Biochemist: What is the target, and where does the antibody sit?

Structural biologist: It is the SUI1 translation factor homolog from Methanopyrus kandleri. The site is mostly strands, with adjoining loops and a helix lysine.

Biochemist: The target sequence is: MQEDDICPVCGLPKELCVCEEVSKETVEKIKIYTEQVRPGKVVTIIEGLDDAGIDLQELASKLKRECACGGTAKEGKIILQGDHRNKVREFLIKKEGFSEDAIEVT

The starting Fv, numbered sequentially along each chain, is: VH: EVQLVQSGAEVKKPGESLKISCKGSGYTFTDYEIGWVRQMPGKGLEWMGDIYPDDSETTYSEKFKVQVTISADKSISTAYLQWSSLKASDTAMYYCARGPPFWVRPDETGYKYWGQGTLVTVSS VL: DIVMTQTPLSLSVTPGQPASISCRSSQSLLFKEDTNLLHWYLQKPGQSPQLLIYKASNRHSGVPDRFSGSGSGTDFTLKISRVEAEDVGVYYCSQDYTDPDTFGQGTKVEIK

Folding the sequences together gives this model.
Amino acid sequence: MQEDDICPVCGLPKELCVCEEVSKETVEKIKIYTEQVRPGKVVTIIEGLDDAGIDLQELASKLKRECACGGTAKEGKIILQGDHRNKVREFLIKKEGFSEDAIEVT
Amino acid sequence: EVQLVQSGAEVKKPGESLKISCKGSGYTFTDYEIGWVRQMPGKGLEWMGDIYPDDSETTYSEKFKVQVTISADKSISTAYLQWSSLKASDTAMYYCARGPPFWVRPDETGYKYWGQGTLVTVSS
Amino acid sequence: DIVMTQTPLSLSVTPGQPASISCRSSQSLLFKEDTNLLHWYLQKPGQSPQLLIYKASNRHSGVPDRFSGSGSGTDFTLKISRVEAEDVGVYYCSQDYTDPDTFGQGTKVEIK
């Protein structure tokens, strides 16, 4: 008879198991931030959209229209020319239905 | 392979208009700036301006700002340099070049690819 | 505008000998304390310019290792450890730190 307190997922004794902590720590937020590419020139980067089932090319097109700017979707990110952090946040909340708590603007 | 192919040489008279072209291929045209560079006979390189074809955002050197128009048609991957009224002093070689993308890529900086040049001769 | 000053403007070199070209900018090209927005180009006779060195010290793909760039801030150097016949042409430094982009005057390298 096997009566050990063993986590069925990781195989460790339950007092040593960190599966619950690891799962909690991997919850991702949508991040909206800027990056300088040269003096006086910035881009807005939106990442963390992988989990949302979103067509990044389609969302990028919508954001470019909303922000009246150029941009692209590449490598799991949307990149917009200029600083559009506030407009992007508002658009994601109001038009795409994201929770305010799911978005981190820095 | 990345290529920039420019329109052919032009012989013009003062006062005539001219539009020369630069067609990009082998890459996503809308991701990269296209710059224009003048080289007068026997002289060095002069930056004229650039364009981001996705939204047609343009920047001009002050020297050229009122003398030329930079534009692009992203549907055919082509950038343009245009004069409304040529002067003899516009006689030069004109190059287009692909600049960096508008986001940070460490290995895609400077003018990495150049067109073959378009010789413009303006004489009476 | 950032003024780019090259010295010398002309260089005549015996094949196999080293060459050195200086480029000075009227203001610092050092971005975020780690990246110099300074590039080197070669224009061979009858050809379009080609990128040699980007960000002061990085060789572009396919550029021989006899070419090296160094310097930071306002003072930059391009070195050719042993000049070959194919290295003939005009060398330009350029900056894209601020608009407008600017080029140095060029340094013509010839074989003696």
């Amino acid at each position: 008879m096997q009566e050990d307190d063993i986590c069925p997922v990781c195989g460790l004794p339950k007092e040593l198991c960190v599966c619950e902590e690891v799962s909690k720590e991997t919850v991702e937020k949508i991040k909206i931030y800027t990056e300088q590419v040269r003096p006086g020139k910035v881009v807005t980067i939106i990442e963390g959209l992988d989990d949302a089932g979103i067509d990044l090319q389609e969302l990028a097109s919508k954001l470019k229209r909303e922000c009246a700017c150029g941009g692209t979707a590449k490598e799991g990110k949307i990149i917009l020319q200029g600083d559009h952090r506030n407009k992007v946040r508002e658009f994601l909340i109001k038009k795409e239905g994201f929770s305010e708590d799911a978005i981190e603007v820095t | 392979e990345v290529q920039l192919v420019q329109s052919g040489a032009e012989v013009k008279k003062p006062g005539e208009s001219l539009k020369i072209s630069c067609k990009g291929s082998g890459y996503t045209f809308t991701d990269y700036e296209i710059g224009w560079v003048r080289q007068m006979p026997g002289k060095g390189l002069e930056w004229m301006g650039d364009i981001y074809p996705d939204d047609s955002e343009t920047t001009y050197s002050e020297k050229f700002k009122v003398q030329v128009t930079i534009s692009a048609d992203k549907s055919i991957s082509t950038a343009y340099l245009q004069w409304s009224s040529l002067k003899a002093s516009d006689t030069a070689m004109y190059y287009c070049a692909r600049g960096p993308p508008f986001w940070v890529r460490p290995d895609e900086t400077g003018y990495k690819y150049w067109g073959q040049g378009t010789l413009v001769t303006v004489s009476s | 505008d950032i003024v780019m000053t090259q010295t010398p403007l002309s260089l005549s070199v015996t094949p196999g000998q080293p060459a050195s070209i200086s480029c000075r900018s009227s203001q610092s090209l050092l971005f975020k304390e780690d990246t110099n927005l300074l590039h080197w180009y070669l224009q061979k006779p009858g050809q379009s310019p080609q990128l040699l060195i980007y960000k002061a010290s990085n060789r572009h793909s396919g550029v021989p290792d006899r070419f090296s760039g160094s310097g930071s801030g306002t003072d930059f150097t391009l070195k050719i450890s042993r000049v070959e016949a194919e290295d003939v042409g005009v060398y330009y430094c350029s900056q894209d730190y601020t608009d407008p982009d600017t080029f140095g005057q060029g340094t013509k390298v010839e074989i003696k």

How do they meet?

Structural biologist: Every structure and outcome here comes from computational prediction, with nothing measured at the bench. I label antibody residues VH or VL; the rest are the target's. VH F102 and VH W103 lie against the strands around T72 and I79, while VL F31 covers Q36 through P39. Antibody carboxylates pair with R38, K41, K64 and K74.

Biochemist: What comes of swapping VL L to W at position 37, D to Q at 96 and T to A at 98?

Structural biologist: A predicted loss. VL W37 rests against R38, but VL Q96 lacks the aspartate's backbone hydrogen bond to it, and VL A98 gives up a glancing contact with P39. No swap can be blamed alone.

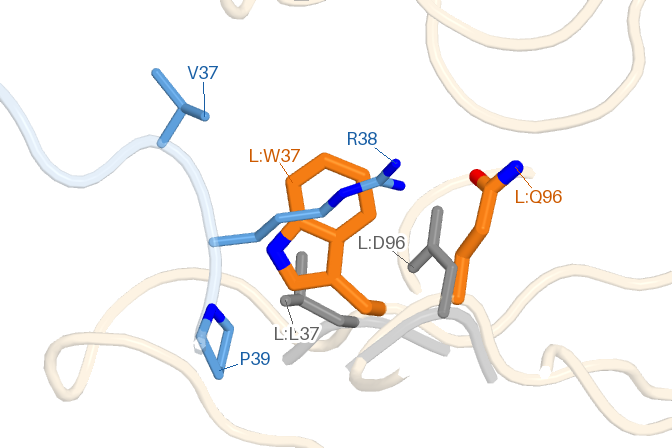
VL L to W at position 37 and D to Q at 96 near target R38, with old side chains gray, new ones orange and target residues blue. Only one of the repeated predictions is pictured each time, with dashes for its possible hydrogen bonds; the text counts only contacts that most of the models share.

Biochemist: And VH E to D at position 57, W to Y at 103 and Y to F at 111?

Structural biologist: That mutant ranks about level, so we keep the start. VH D57 gains a hydrogen bond to Q81, VH Y103 covers the same residues as tryptophan, and VH 111 stays off the target.

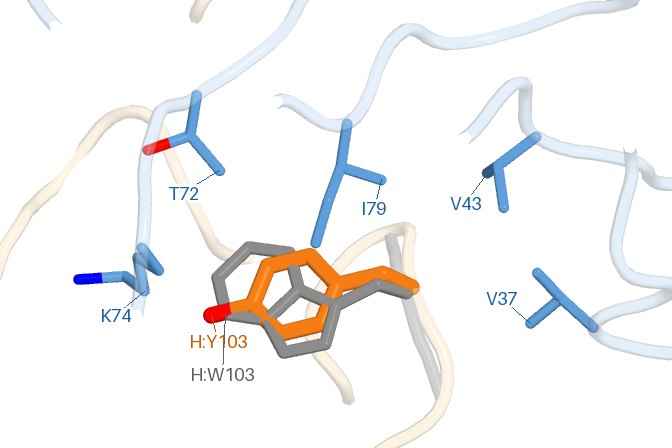
VH W to Y at position 103, with target T72, K74 and I79.

Biochemist: What about VH D to N at position 55, V to Q at 104 and R to P at 105?

Structural biologist: A predicted gain, and this becomes the working design. VH N55 trades a hydrogen bond with the G70 backbone for one with Q81. VH Q104 keeps valine's contact with V37, and its longer, polar side chain also hydrogen bonds to R38. VH P105 makes no lasting contact, while VL D96 gains a salt bridge to R38. Better engagement of that arginine may explain the gain.

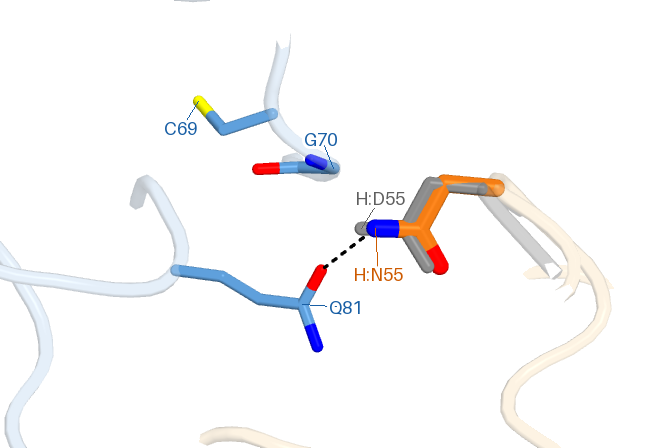
VH D to N at position 55, with target C69, G70 and Q81.

Biochemist: Suppose VH takes D to W at position 31?

Structural biologist: The ranking holds steady, and aspartate stays. The indole preserves the hydrogen bond to T72 and leans on T72 and K74, but VH Q104 loses its bond to R38, perhaps cancelling any benefit.

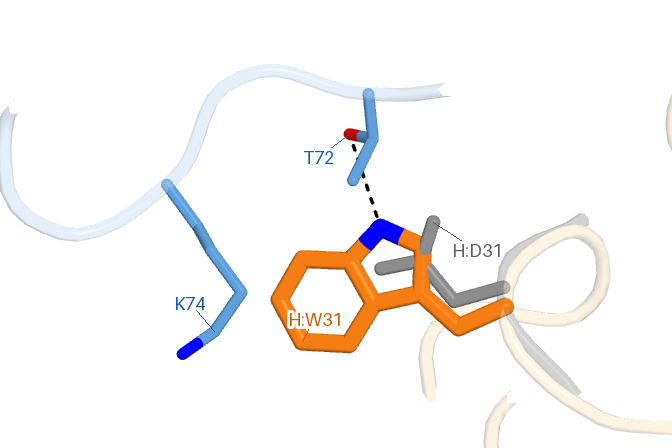
VH D to W at position 31, with target T72 and K74.

Biochemist: And that swap alongside VH W to Y at position 103 and VL D to G at 34?

Structural biologist: It ranks lower. VH W31 still bonds to T72, VH Y103 keeps its neighbours, and VL 34 is off the interface. R38 exchanges its bonds with VH Q104 and VL D96 for other acidic partners, possibly a poorer arrangement.

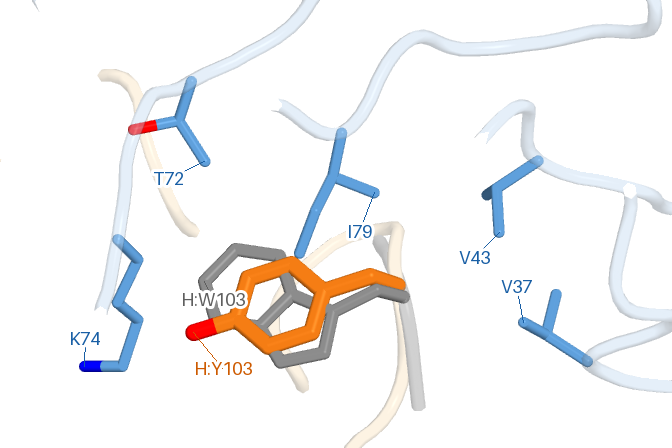
VH W to Y at position 103, with target T72, K74 and I79.

Biochemist: How about VH D to W at position 31, Y to L at 52 and W to Y at 103?

Structural biologist: This mutant is predicted to bind more weakly. VH Y52 lies against G70 and Q81, which leucine only grazes. VH W31 holds T72, but VH Y103 leaves it and VH F102 loses V43 and L80. The flat ring at VH 52 may matter, though it isn't tested alone.

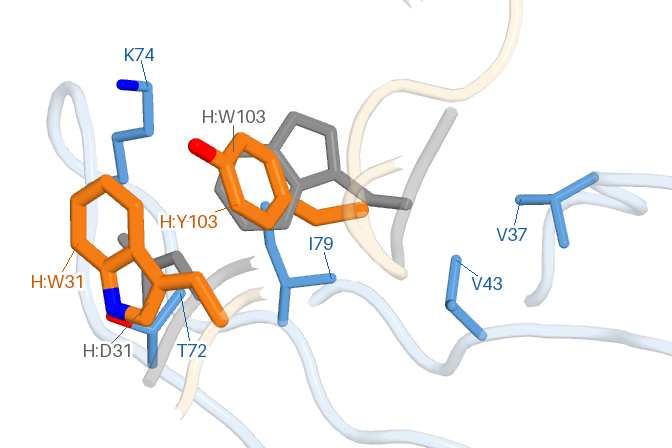
VH W to Y at position 103 and D to W at 31, with target T72, K74 and I79.

Biochemist: What does VH D to S at position 31 do?

Structural biologist: It gives a predicted loss. Serine is probably too short to keep the T72 hydrogen bond that both aspartate and tryptophan make. R38 also loses its bonds to VH Q104 and VL D96.

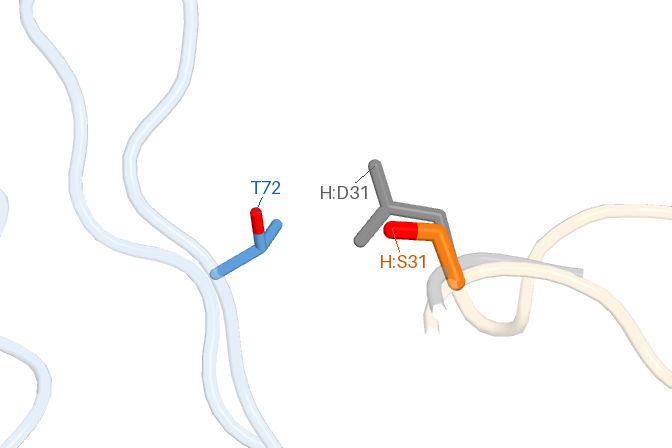
VH D to S at position 31, with target T72.

Biochemist: And VL D to W at position 99?

Structural biologist: That ranks lower. This CDR-L3 aspartate forms a salt bridge with K41. Tryptophan lies against R38 and K41 but cannot balance their charge, suggesting that this basic patch prefers an acid.

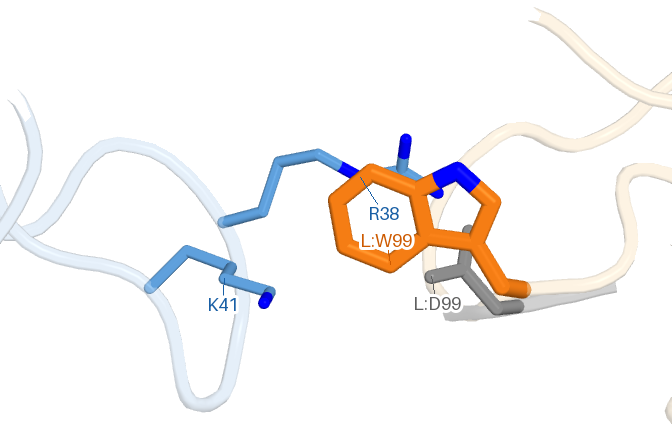
VL D to W at position 99, with target R38 and K41.

Biochemist: What follows from VH N to D at position 55, E to D at 57 and Q to V at 104?

Structural biologist: Weaker predicted binding. VH D55 returns to the G70 backbone and VH D57 keeps the bond to Q81, but VH V104 leaves V37 and R38 for E35. The VL D96 salt bridge goes too, again pointing toward R38.

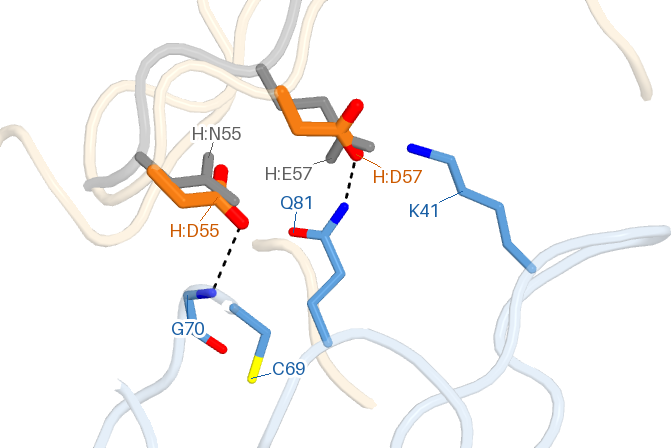
VH N to D at position 55 and E to D at 57, with target C69, G70 and Q81.

Biochemist: And VH N to R at position 55 and Q to M at 104, with VL K to Y at 32?

Structural biologist: A predicted loss. VH R55 stretches along A68 to G70 without bonding to Q81. VH M104 still touches V37 and R38 but has no amide to bond with the arginine. VL Y32 hydrogen bonds to Q36, losing lysine's packing there. Any of these could contribute.

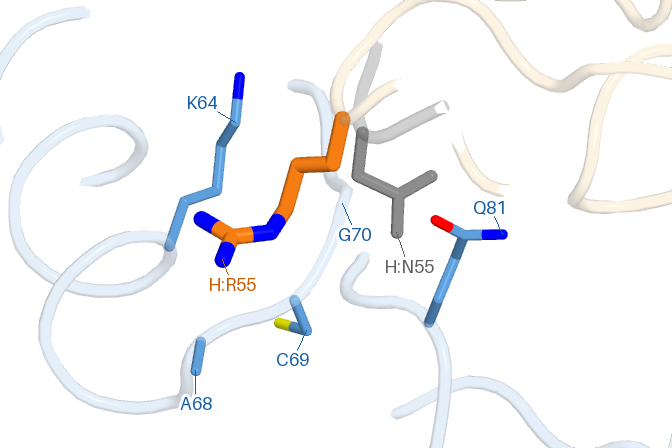
VH N to R at position 55, with target A68, C69, G70 and Q81.

Biochemist: What about VH E to Q at position 33, E to D at 57 and T to G at 109?

Structural biologist: It ranks slightly higher, and all three swaps enter the working design. VH 33 has no stable contact before or after, VH D57 now only brushes Q81, and VH G109 drops a faint contact with R38. The contacts don't explain this gain.

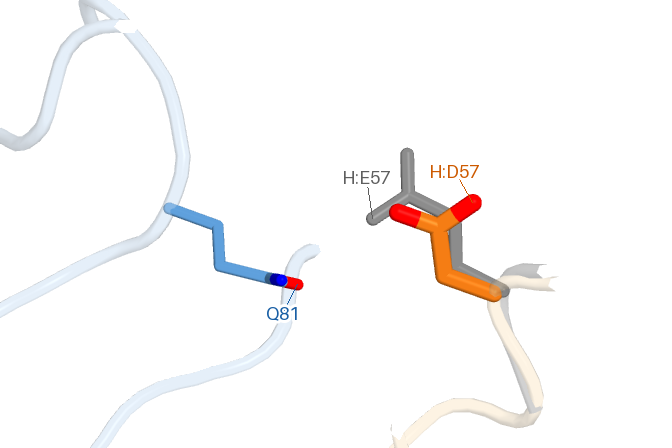
VH E to D at position 57, with target Q81.

Biochemist: How does VL L to F at position 37 fare?

Structural biologist: About the same, so leucine stays. Either side chain rests against R38, and the ring seems to add little.

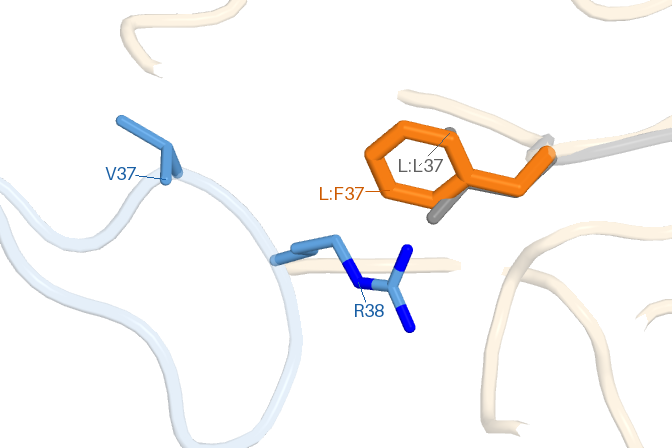
VL L to F at position 37, with target V37 and R38.

Biochemist: And VL T to I at position 35?

Structural biologist: The prediction is essentially unchanged, and threonine remains. Neither residue at this CDR-L1 position engages the target consistently.

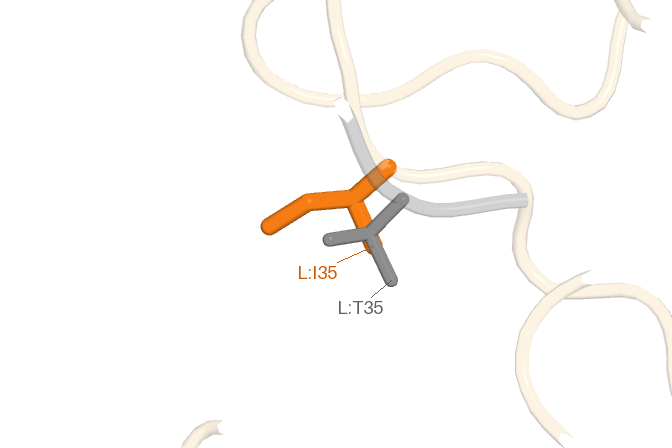
VL T to I at position 35, with no target residue near enough to draw.

Biochemist: What about VH W to Y at position 103 by itself?

Structural biologist: It is predicted to bind slightly more tightly and joins the working design. Both rings sit on T72, K74 and I79. The smaller one may fit more comfortably, but the contacts show no reason. Earlier, accompanying swaps or a different background may have hidden this small effect.

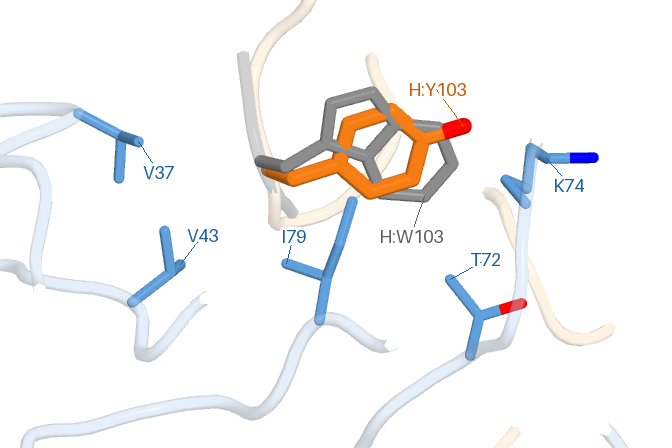
VH W to Y at position 103, with target T72, K74 and I79.

Biochemist: And VH N to D at position 55 alone?

Structural biologist: It ranks about level, so asparagine stays. The hydrogen bond moves from Q81 to the G70 backbone, apparently an even trade. That suggests the earlier gain owes more to the CDR-H3 swaps.

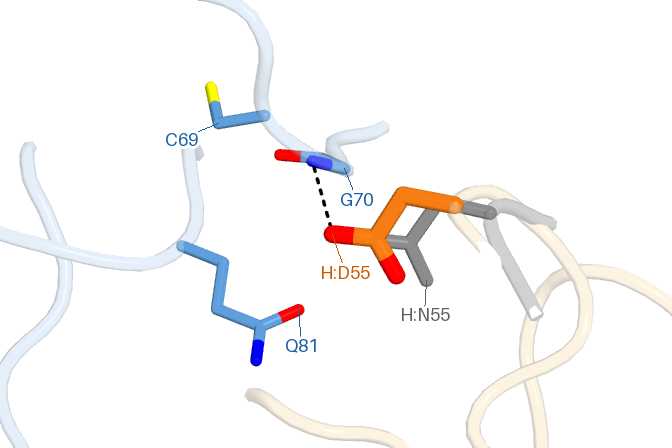
VH N to D at position 55, with target C69, G70 and Q81.

Biochemist: What of VL D to G at position 34, L to F at 37 and N to S at 58?

Structural biologist: No appreciable predicted change, and none is kept. VL F37 meets R38 as leucine does, while VL 34 and VL 58 remain off the interface.

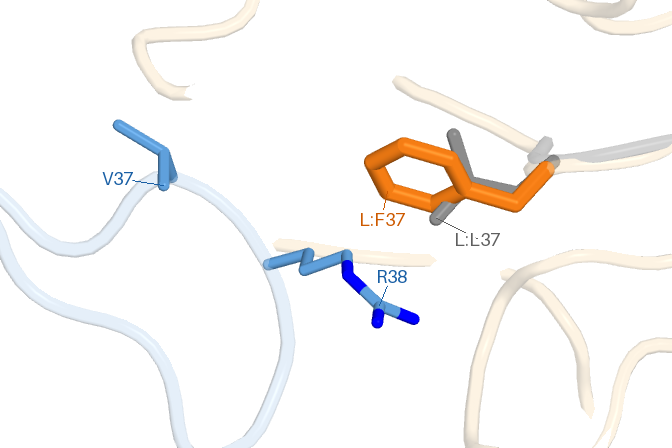
VL L to F at position 37, with target V37 and R38.

Biochemist: Which design is best overall?

Structural biologist: The working design with VH Q33, N55, D57, Y103, Q104, P105 and G109, and VL unchanged. It ranks far higher than the start, with a confidently predicted interface. Its sequence is: VH: EVQLVQSGAEVKKPGESLKISCKGSGYTFTDYQIGWVRQMPGKGLEWMGDIYPDNSDTTYSEKFKVQVTISADKSISTAYLQWSSLKASDTAMYYCARGPPFYQPPDEGGYKYWGQGTLVTVSS VL: DIVMTQTPLSLSVTPGQPASISCRSSQSLLFKEDTNLLHWYLQKPGQSPQLLIYKASNRHSGVPDRFSGSGSGTDFTLKISRVEAEDVGVYYCSQDYTDPDTFGQGTKVEIK

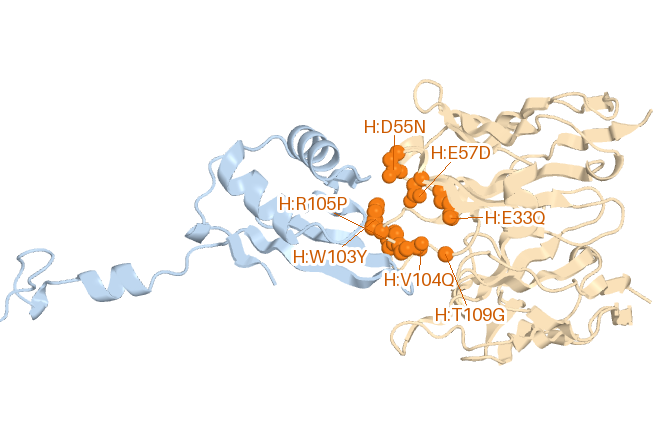
The final complex, with target pale blue, binder pale orange and side chains that differ from the start as orange spheres.

Biochemist: So what does this target want from a binder?

Structural biologist: The predictions favor aromatic rings surrounded by polar partners. VH F102 covers the strand face around V43 and I79, beside VH 103, where tyrosine slightly beats tryptophan. VL F31 and VL Y97 lie against P39, and VH D54 pairs with K64, although these three and VH F102 are never varied.

The basic patch appears to want acids at VL 96 for R38 and VL 99 for K41, plus an amide at VH 104. Near G70 and Q81, either asparagine or aspartate serves at VH 55, and VH D57 bonds to Q81 in the final model.

The predictions argue against serine at VH 31 and tryptophan at VL 99. Less certainly, since those swaps come in groups, they discourage removing the VH 52 ring or putting a hydrophobic residue at VH 104. Extra bulk at VH 31 or VL 37 brings no predicted benefit.